User: The target is the reductase component of 4-nitrophenol 4-monooxygenase/4-nitrocatechol 2-monooxygenase from Hyphomicrobiales.

Target sequence: MPPDALKSAFAQIPTSVAVVTTGSGSERYGATVGTLTALSLGPPMLMFAMKQTSSLLQRLEVGRPVGINVLAAHQHDIARRFATPGIDRFGDTRWWEEHALPRIDETLLWIAARVRDQLPLGDHMLVTAIIEHTQTEDLAPLVFWRRGFSAISNDRGV

Starting minibinder: DDDEDFFENASPEARRLWRKYSKTPRARRFVERWLRENPDKLFDDDFEPIPDPEFWEAFIEAFQ

The predicted pose of the binder on its target:
Amino acid sequence: MPPDALKSAFAQIPTSVAVVTTGSGSERYGATVGTLTALSLGPPMLMFAMKQTSSLLQRLEVGRPVGINVLAAHQHDIARRFATPGIDRFGDTRWWEEHALPRIDETLLWIAARVRDQLPLGDHMLVTAIIEHTQTEDLAPLVFWRRGFSAISNDRGV
Amino acid sequence: DDDEDFFENASPEARRLWRKYSKTPRARRFVERWLRENPDKLFDDDFEPIPDPEFWEAFIEAFQ
Repeated sequence: MPPDALKSAFAQIPTSVAVVTTGSGSERYGATVGTLTALSLGPPMLMFAMKQTSSLLQRLEVGRPVGINVLAAHQHDIARRFATPGIDRFGDTRWWEEHALPRIDETLLWIAARVRDQLPLGDHMLVTAIIEHTQTEDLAPLVFWRRGFSAISNDRGV
Repeated sequence: DDDEDFFENASPEARRLWRKYSKTPRARRFVERWLRENPDKLFDDDFEPIPDPEFWEAFIEAFQ
């Protein structure tokens, strides 16, 4: 299958947008992912994936704390910032340290977790983590679809 | 580091200027403005930006 056709097909899948954070103080790091998925209720687990060459992976050894910052609809600049190599991703970001993890302000969902598995699958690494703490806000999610950022309605009527 | 794809369309001059200025607030604001004005040009489905030649030409002009 041609790579461009596959990329176009994948673009039809709407995804959440999250910033995965780790480290404390001067070792803090974060990167935007579109692959966050709820995995298990017992034990409470999530998963996400990134390219095996990602710098984030070297900071997510098994047993390490990891923060998950699920972005709200207004946070598209944060999503872009944490996807851009080489810039100071935290410099214009409102964040604080919570349980030795960077927590981004005003996110839809904060999760503090601990890395359980790293599983190489294709050209990506699947990371699983045990959830230790969650906090939600009543905000609309940021969505990535067809290579653009979108929002969805908070209307729960179907 | 691990972002050779990011520099795929960057000339040697663009790479030199990026190494010199990328950590500055001015460069951060330039990139964020360019992305807001060009939302469909940087990201693939993995949030892995590969800037096109137009980005690098604009960056050189701004930081040259």

All structures and binding outcomes here are computed predictions, not measurements.

The first trial is Ser22→Gly in the binder. Would you call the result a stronger or weaker binder?

Advisor: Ser22→Gly gives a weaker binder, by prediction. Ser22 sits in a binder loop and only grazes target Gly86 and Ile87, yet with glycine there the binder cannot be placed reliably on the target. Such light contacts hardly explain that; glycine may make the loop too flexible. The starting design remains the incumbent.

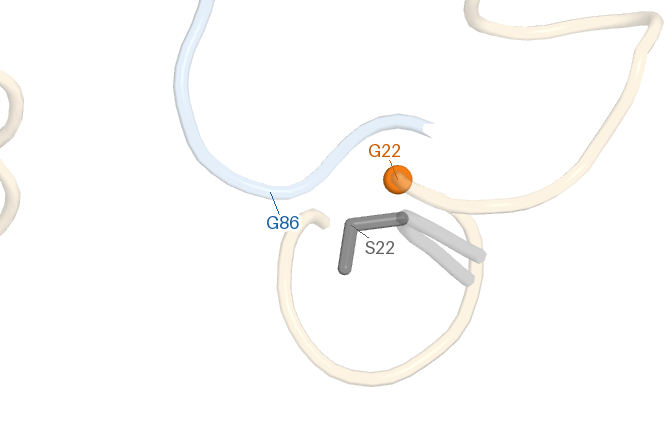
Binder Ser22→Gly near target Gly86, with the old side chain in gray, the new residue in orange and the target in blue. Dashes in these pictures mark polar contacts in a single prediction; the discussion ignores those that don't recur across predictions.

User: Give me a call on Phe47→Gly: keep, cut, or indifferent?

Advisor: Cut; predicted binding worsens. From a binder loop, Phe47 rests against target Val17, Thr32, Val33, Gly34, Ala83, Phe144 and Phe149, a largely hydrophobic patch. Glycine has no side chain to cover that surface, which probably explains why no convincing bound arrangement emerges.

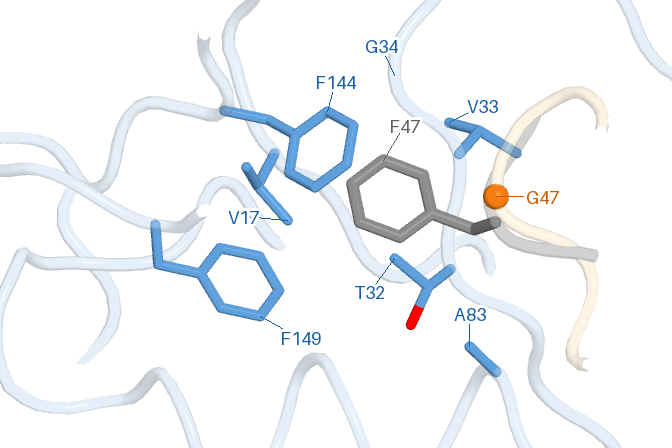
Binder Phe47→Gly with target Val17, Thr32, Val33, Gly34, Ala83, Phe144 and Phe149.

User: Is binding better after Pro49→Phe, or not?

Advisor: Better, yes, in the prediction. The binder's loop proline lies against target Ala83 and Pro85. Phenylalanine instead leans on target Thr84 and forms a backbone-to-backbone hydrogen bond with Ala83. Proline lacks an amide hydrogen and restricts the chain, so the gain may come from freeing the backbone as well as adding the ring. The Phe49 design becomes the incumbent.

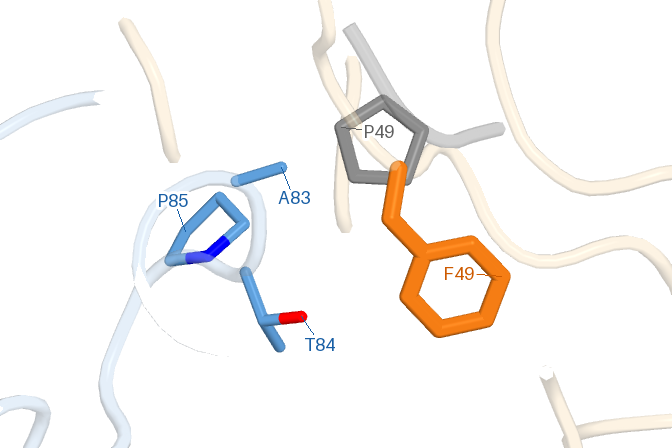
Binder Pro49→Phe beside target Ala83, Thr84 and Pro85.

User: After the Leu42→Arg mutation, does binding to the target go down?

Advisor: No, it is predicted to stay level. This binder loop position trades leucine's contact with target Phe149 for packing against target Arg147 and a hydrogen bond to its backbone. Elsewhere, binder Arg28 loses its salt bridge to target Asp88. The gains and losses may cancel, and the incumbent keeps leucine.

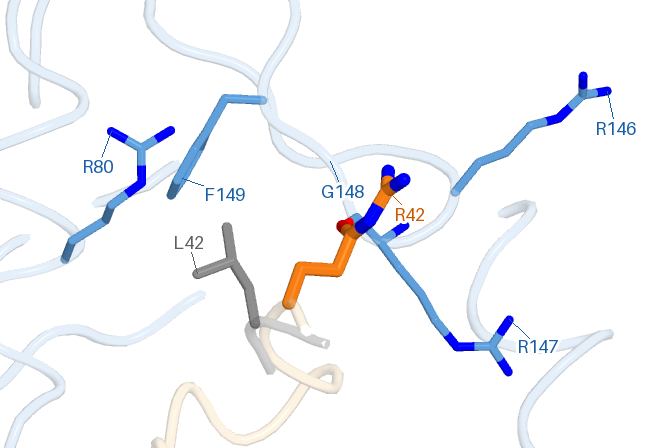
Binder Leu42→Arg with target Arg80, Arg146, Arg147, Gly148 and Phe149.

User: If the incumbent acquires Leu35→Tyr, which direction does binding move?

Advisor: Downward, by prediction. Leu35, on the binder's second helix, nestles against target Arg80, whereas tyrosine hardly reaches it. Binder Lys23 also loses its hydrogen bond to target Gly86, and binder Arg28 its packing against target Arg81. New contacts from binder Trp18 and Phe49 to target Gly86 and Pro85, respectively, apparently do not compensate. The rigid ring may fit poorly along Arg80, so leucine stays.

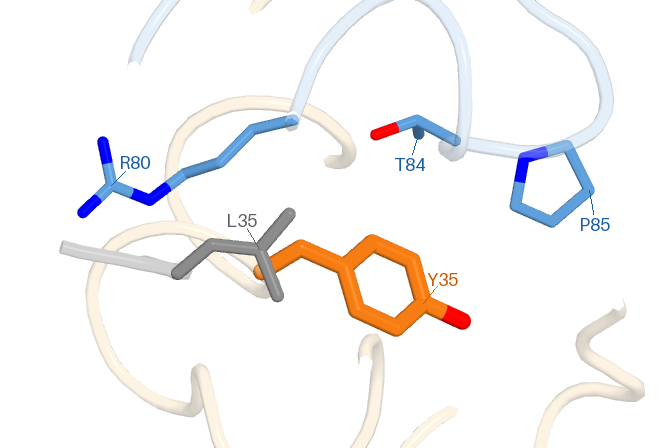
Binder Leu35→Tyr near target Arg80, Thr84 and Pro85.

User: If we introduce Arg28→Ala, should we expect the binder to improve?

Advisor: No, expect no meaningful change. Arg28, on the binder's second helix, forms salt bridges with target Asp88 and Asp92, hydrogen-bonds to the Asp88 backbone, and lies against target Arg81, Gly91 and Asp92. Alanine merely brushes target Ile87. The contacts alone do not explain this tolerance, though repulsion from Arg81 and the cost of shedding water may offset arginine's attractions. Arg28 is retained.

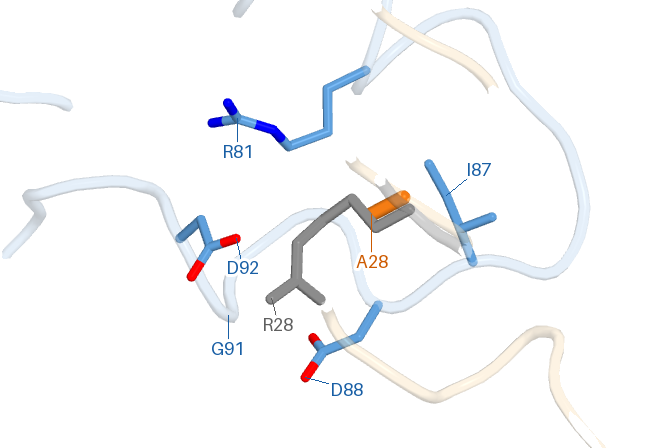
Binder Arg28→Ala with target Arg81, Ile87, Asp88, Gly91 and Asp92.

User: Would Arg28→Glu make a stronger or weaker binder?

Advisor: Far weaker, according to the prediction. Arginine's salt bridges are gone, and the complex has no dependable modelled arrangement. Since alanine is tolerated, losing those bridges is unlikely to be the whole cause. More plausibly, glutamate's negative charge is repelled by target Asp88 and Asp92.

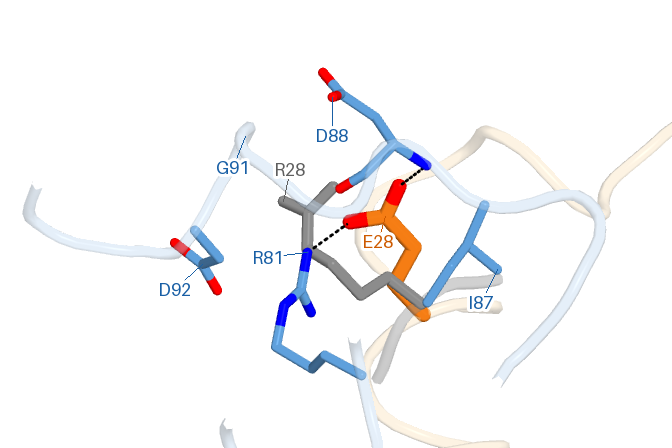
Binder Arg28→Glu with target Arg81, Ile87, Asp88, Gly91 and Asp92.

User: What is your call on Phe6→Met: keep, cut, or indifferent?

Advisor: Indifferent; computed binding is flat. Either side chain reaches from its binder loop to target Pro85, suggesting that a flexible hydrophobic group serves as well as a ring. Target Gly86 gains packing from binder Trp18 and loses it from binder Lys23. The incumbent keeps Phe6.

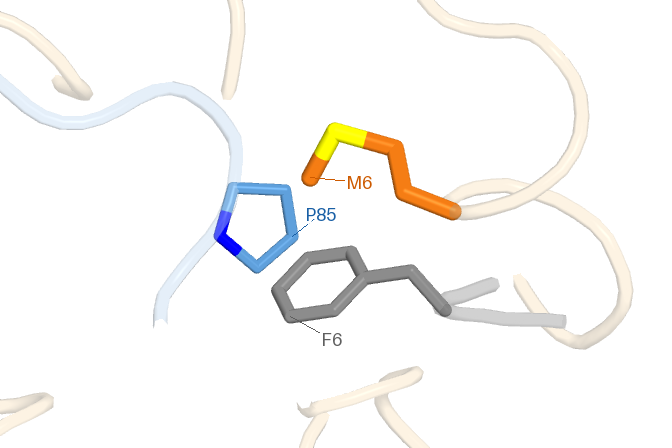
Binder Phe6→Met beside target Pro85.

User: Is binding better after Leu42→Lys?

Advisor: Not better; it is predicted to be about unchanged. Like arginine, lysine shifts this loop contact from target Phe149 to Arg147, and binder Arg28 again loses its salt bridge to target Asp88. Neither positive side chain shows an advantage, so Leu42 stays.

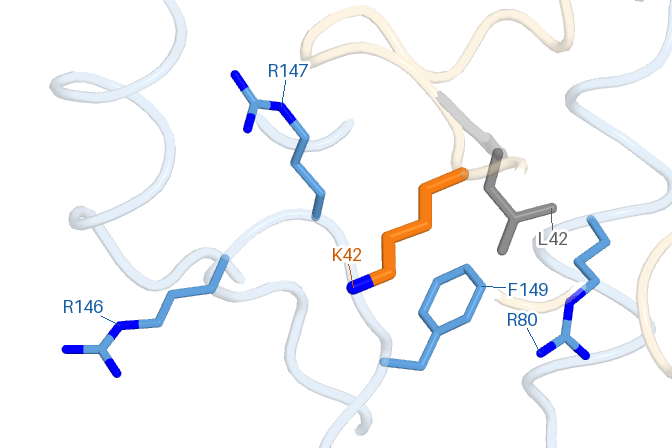
Binder Leu42→Lys with target Arg80, Arg146, Arg147 and Phe149.

User: Does binding go down after the Asp46→Thr mutation?

Advisor: Yes, predicted binding goes down. Asp46, in a binder loop, touches target Lys51 and hydrogen-bonds to target His124. Threonine keeps the Lys51 contact but loses the hydrogen bond, and it removes a negative charge beside the lysine. Either loss could matter, and the mutation is dropped.

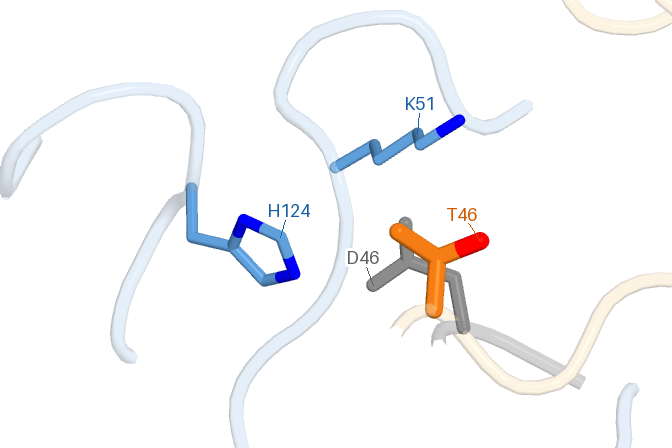
Binder Asp46→Thr near target Lys51 and His124.

User: Suppose the incumbent acquires Asp2→Val. Where does binding move?

Advisor: Probably nowhere; the prediction stays flat. In the binder's N-terminal loop, Asp2 only skims target Thr53 and Ser55, while valine settles against target Pro85. Binder Arg36 gains contact with target Arg80, but binder Arg28 loses its salt bridge to target Asp88. The rearrangement brings no apparent net benefit and is not carried forward.

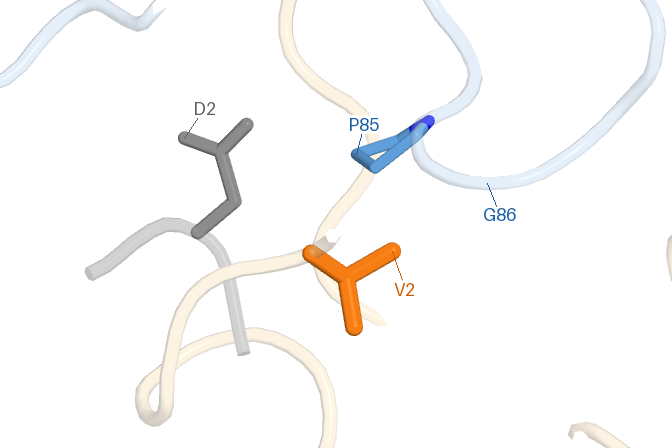
Binder Asp2→Val near target Pro85 and Gly86, with the old binder laid onto the new pose.

User: Should we expect an improvement from Phe47→Ser?

Advisor: No, expect a large decline. The incumbent's ring covers target Val17, Thr32, Val33, Gly34, Phe144 and Phe149; with serine, the binder finds no reliable placement. A small polar group seems ill suited to this patch. Together with the glycine trial, this suggests that binder position 47 needs nonpolar bulk.

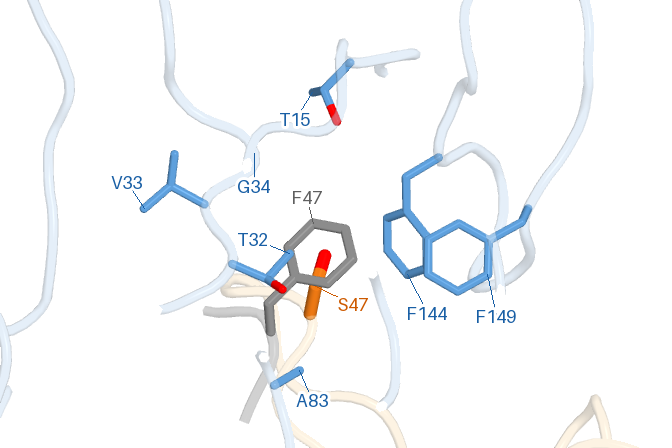
Binder Phe47→Ser with target Thr15, Thr32, Val33, Gly34, Ala83, Phe144 and Phe149.

User: With Trp18→Ser, would you call the binder stronger or weaker?

Advisor: Weaker, as modelled. Trp18 extends from the binder's first helix onto target Ile87, while serine makes no lasting contact with the target. Binder Lys23 also loses its packing and hydrogen bond with target Gly86. The large indole may both cover Ile87 and steady the neighboring contacts, and it stays.

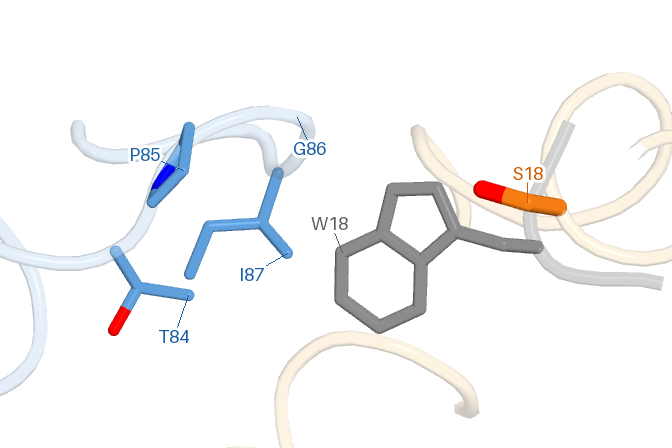
Binder Trp18→Ser beside target Thr84, Pro85, Gly86 and Ile87.

User: Keep, cut, or indifferent on Asp46→Glu?

Advisor: Indifferent; predicted binding is flat. Glutamate lies against target Lys51 and His124 without aspartate's hydrogen bond to the histidine. Threonine also lacks that bond and fares worse, so negative charge near Lys51 may matter more than the bond itself. The incumbent keeps Asp46.

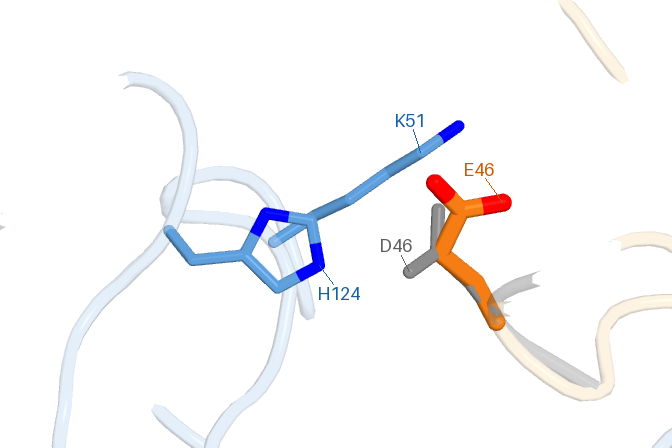
Binder Asp46→Glu near target Lys51 and His124.

User: Is binding better after Arg28→His, or not?

Advisor: It is predicted to be worse. Histidine hydrogen-bonds to target Arg81 and Asp92 and touches both, along with target Ile87, but arginine's salt bridges disappear. Binder Arg36 gains contact with target Arg80, while binder Lys23 loses its hydrogen bond to target Gly86. Because alanine does without the bridges, the cost may lie in accommodating the ring and disturbing that neighboring bond. Arg28 stays.

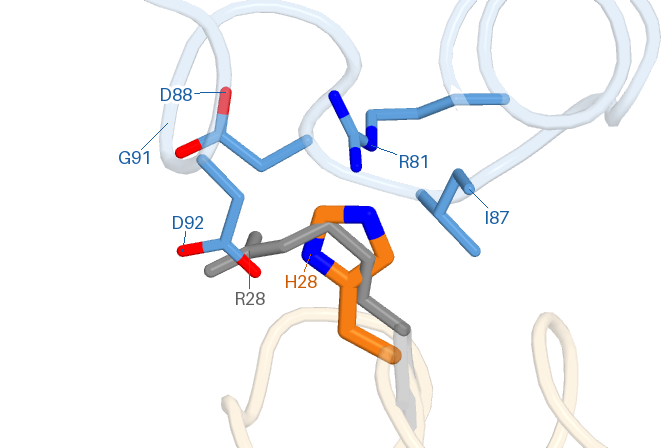
Binder Arg28→His with target Arg81, Ile87, Asp88, Gly91 and Asp92.

User: After the Phe47→Ile mutation, does binding go down?

Advisor: No, predicted binding goes up instead, and by a large margin. Isoleucine keeps contact with target Thr32, Gly34, Phe144 and Phe149 while giving up Val17 and Val33. New salt bridges join binder Asp5 to target Lys51 and binder Asp45 to target Arg147, and binder Glu32 no longer sits close to the like-charged target Asp77. Binder Arg28 loses its packing against target Arg81 and its hydrogen bond to the target Asp88 backbone.

A compact, branched hydrophobe may cover the patch while letting the surrounding charges pair more favorably. This design, with Ile47 and Phe49, becomes the incumbent.

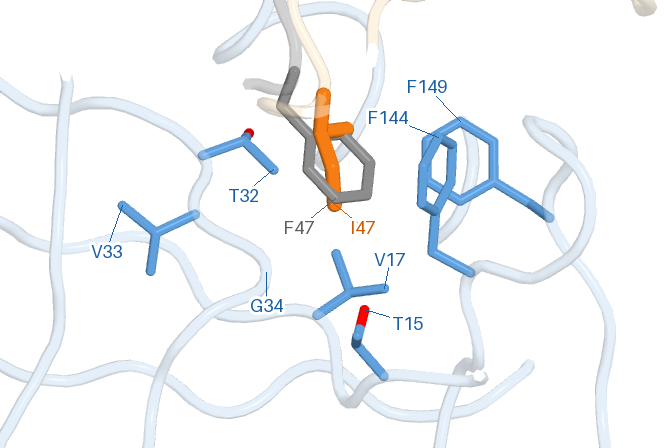
Binder Phe47→Ile with target Thr15, Val17, Thr32, Val33, Gly34, Phe144 and Phe149.

User: If this incumbent acquires Lys23→Val, which way does binding move?

Advisor: It is expected to stay flat. From its binder loop, Lys23 rests on target Gly86 and hydrogen-bonds to its backbone. Valine makes only glancing contact with target Gly86 and Asp88, while binder Arg28 regains packing against target Arg81. The hydrogen bond seems dispensable here, which cautions against blaming earlier declines on its loss alone. Lys23 is retained.

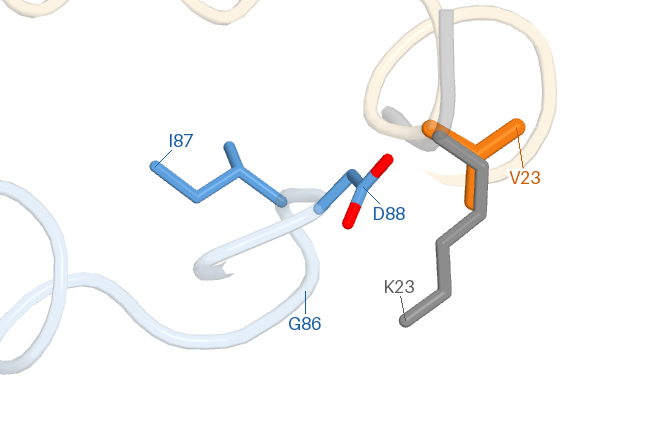
Binder Lys23→Val beside target Gly86, Ile87 and Asp88.

User: If we introduce Glu32→Asp, should we expect the binder to improve?

Advisor: Yes, improvement is expected. Either acid, on the binder's second helix, forms a salt bridge with target Arg81 and sits near the like-charged target Asp92. Binder Arg28 gains packing against Arg81, but that also happens with Lys23→Val to no net benefit, so the contacts do not fully explain the gain. The shorter side chain may hold its bridge with less loss of freedom. Asp32 joins the incumbent.

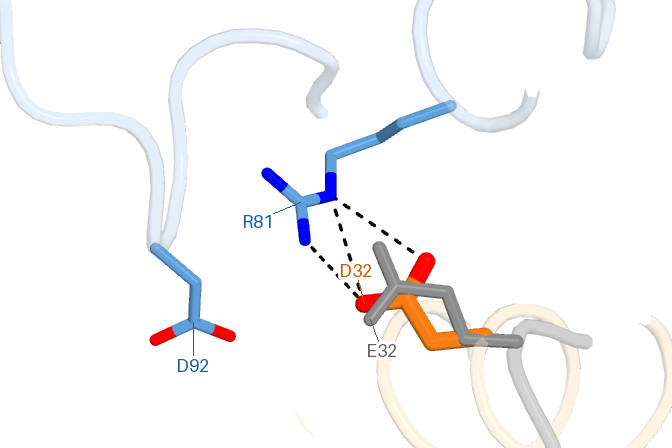
Binder Glu32→Asp near target Arg81 and Asp92.

User: Which design is best overall?

Advisor: The design combining Pro49→Phe, Phe47→Ile and Glu32→Asp. It is predicted to bind far better than the starting design, and its interface is modelled with confidence.

Final sequence: DDDEDFFENASPEARRLWRKYSKTPRARRFVDRWLRENPDKLFDDDIEFIPDPEFWEAFIEAFQ

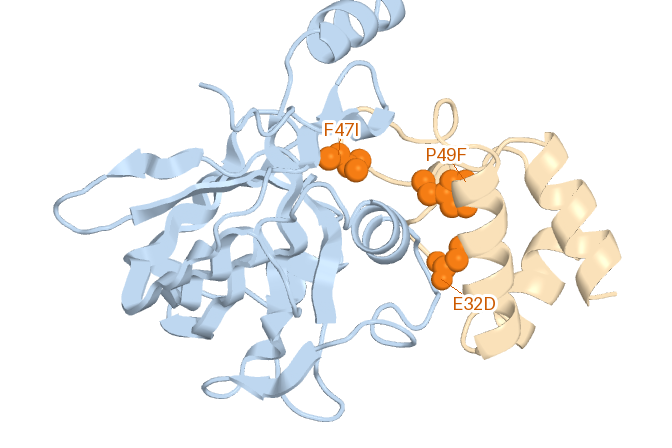
The whole final complex, with the target pale blue, the binder pale orange and the side chains that differ from the start as orange spheres.

User: What does this target want from a binder?

Advisor: The predictions favor a hydrophobic anchor at binder position 47, against target Thr32, Gly34, Phe144 and Phe149, with isoleucine the best residue tried. Along the target stretch from Arg80 to Ile87, they favor binder Leu35 against Arg80, a large side chain like binder Trp18 over Ile87, and binder Phe49, which meets Thr84 and bonds to the Ala83 backbone. Binder Phe43 and Val31 also pack into the interface, though no trial tests them.

Around that core, the predictions favor acids facing the target's positive residues: aspartate or glutamate at binder position 46 by target Lys51, and aspartate at binder position 32 by target Arg81. Binder positions 2, 6, 23 and 42 tolerate the replacements tried, and position 28 accepts arginine or alanine.

On the binder, the predictions argue against glycine or serine at 47, glycine at 22, serine at 18, tyrosine at 35 and threonine at 46. At position 28 they disfavor histidine and especially glutamate, whose charge would face target Asp88 and Asp92.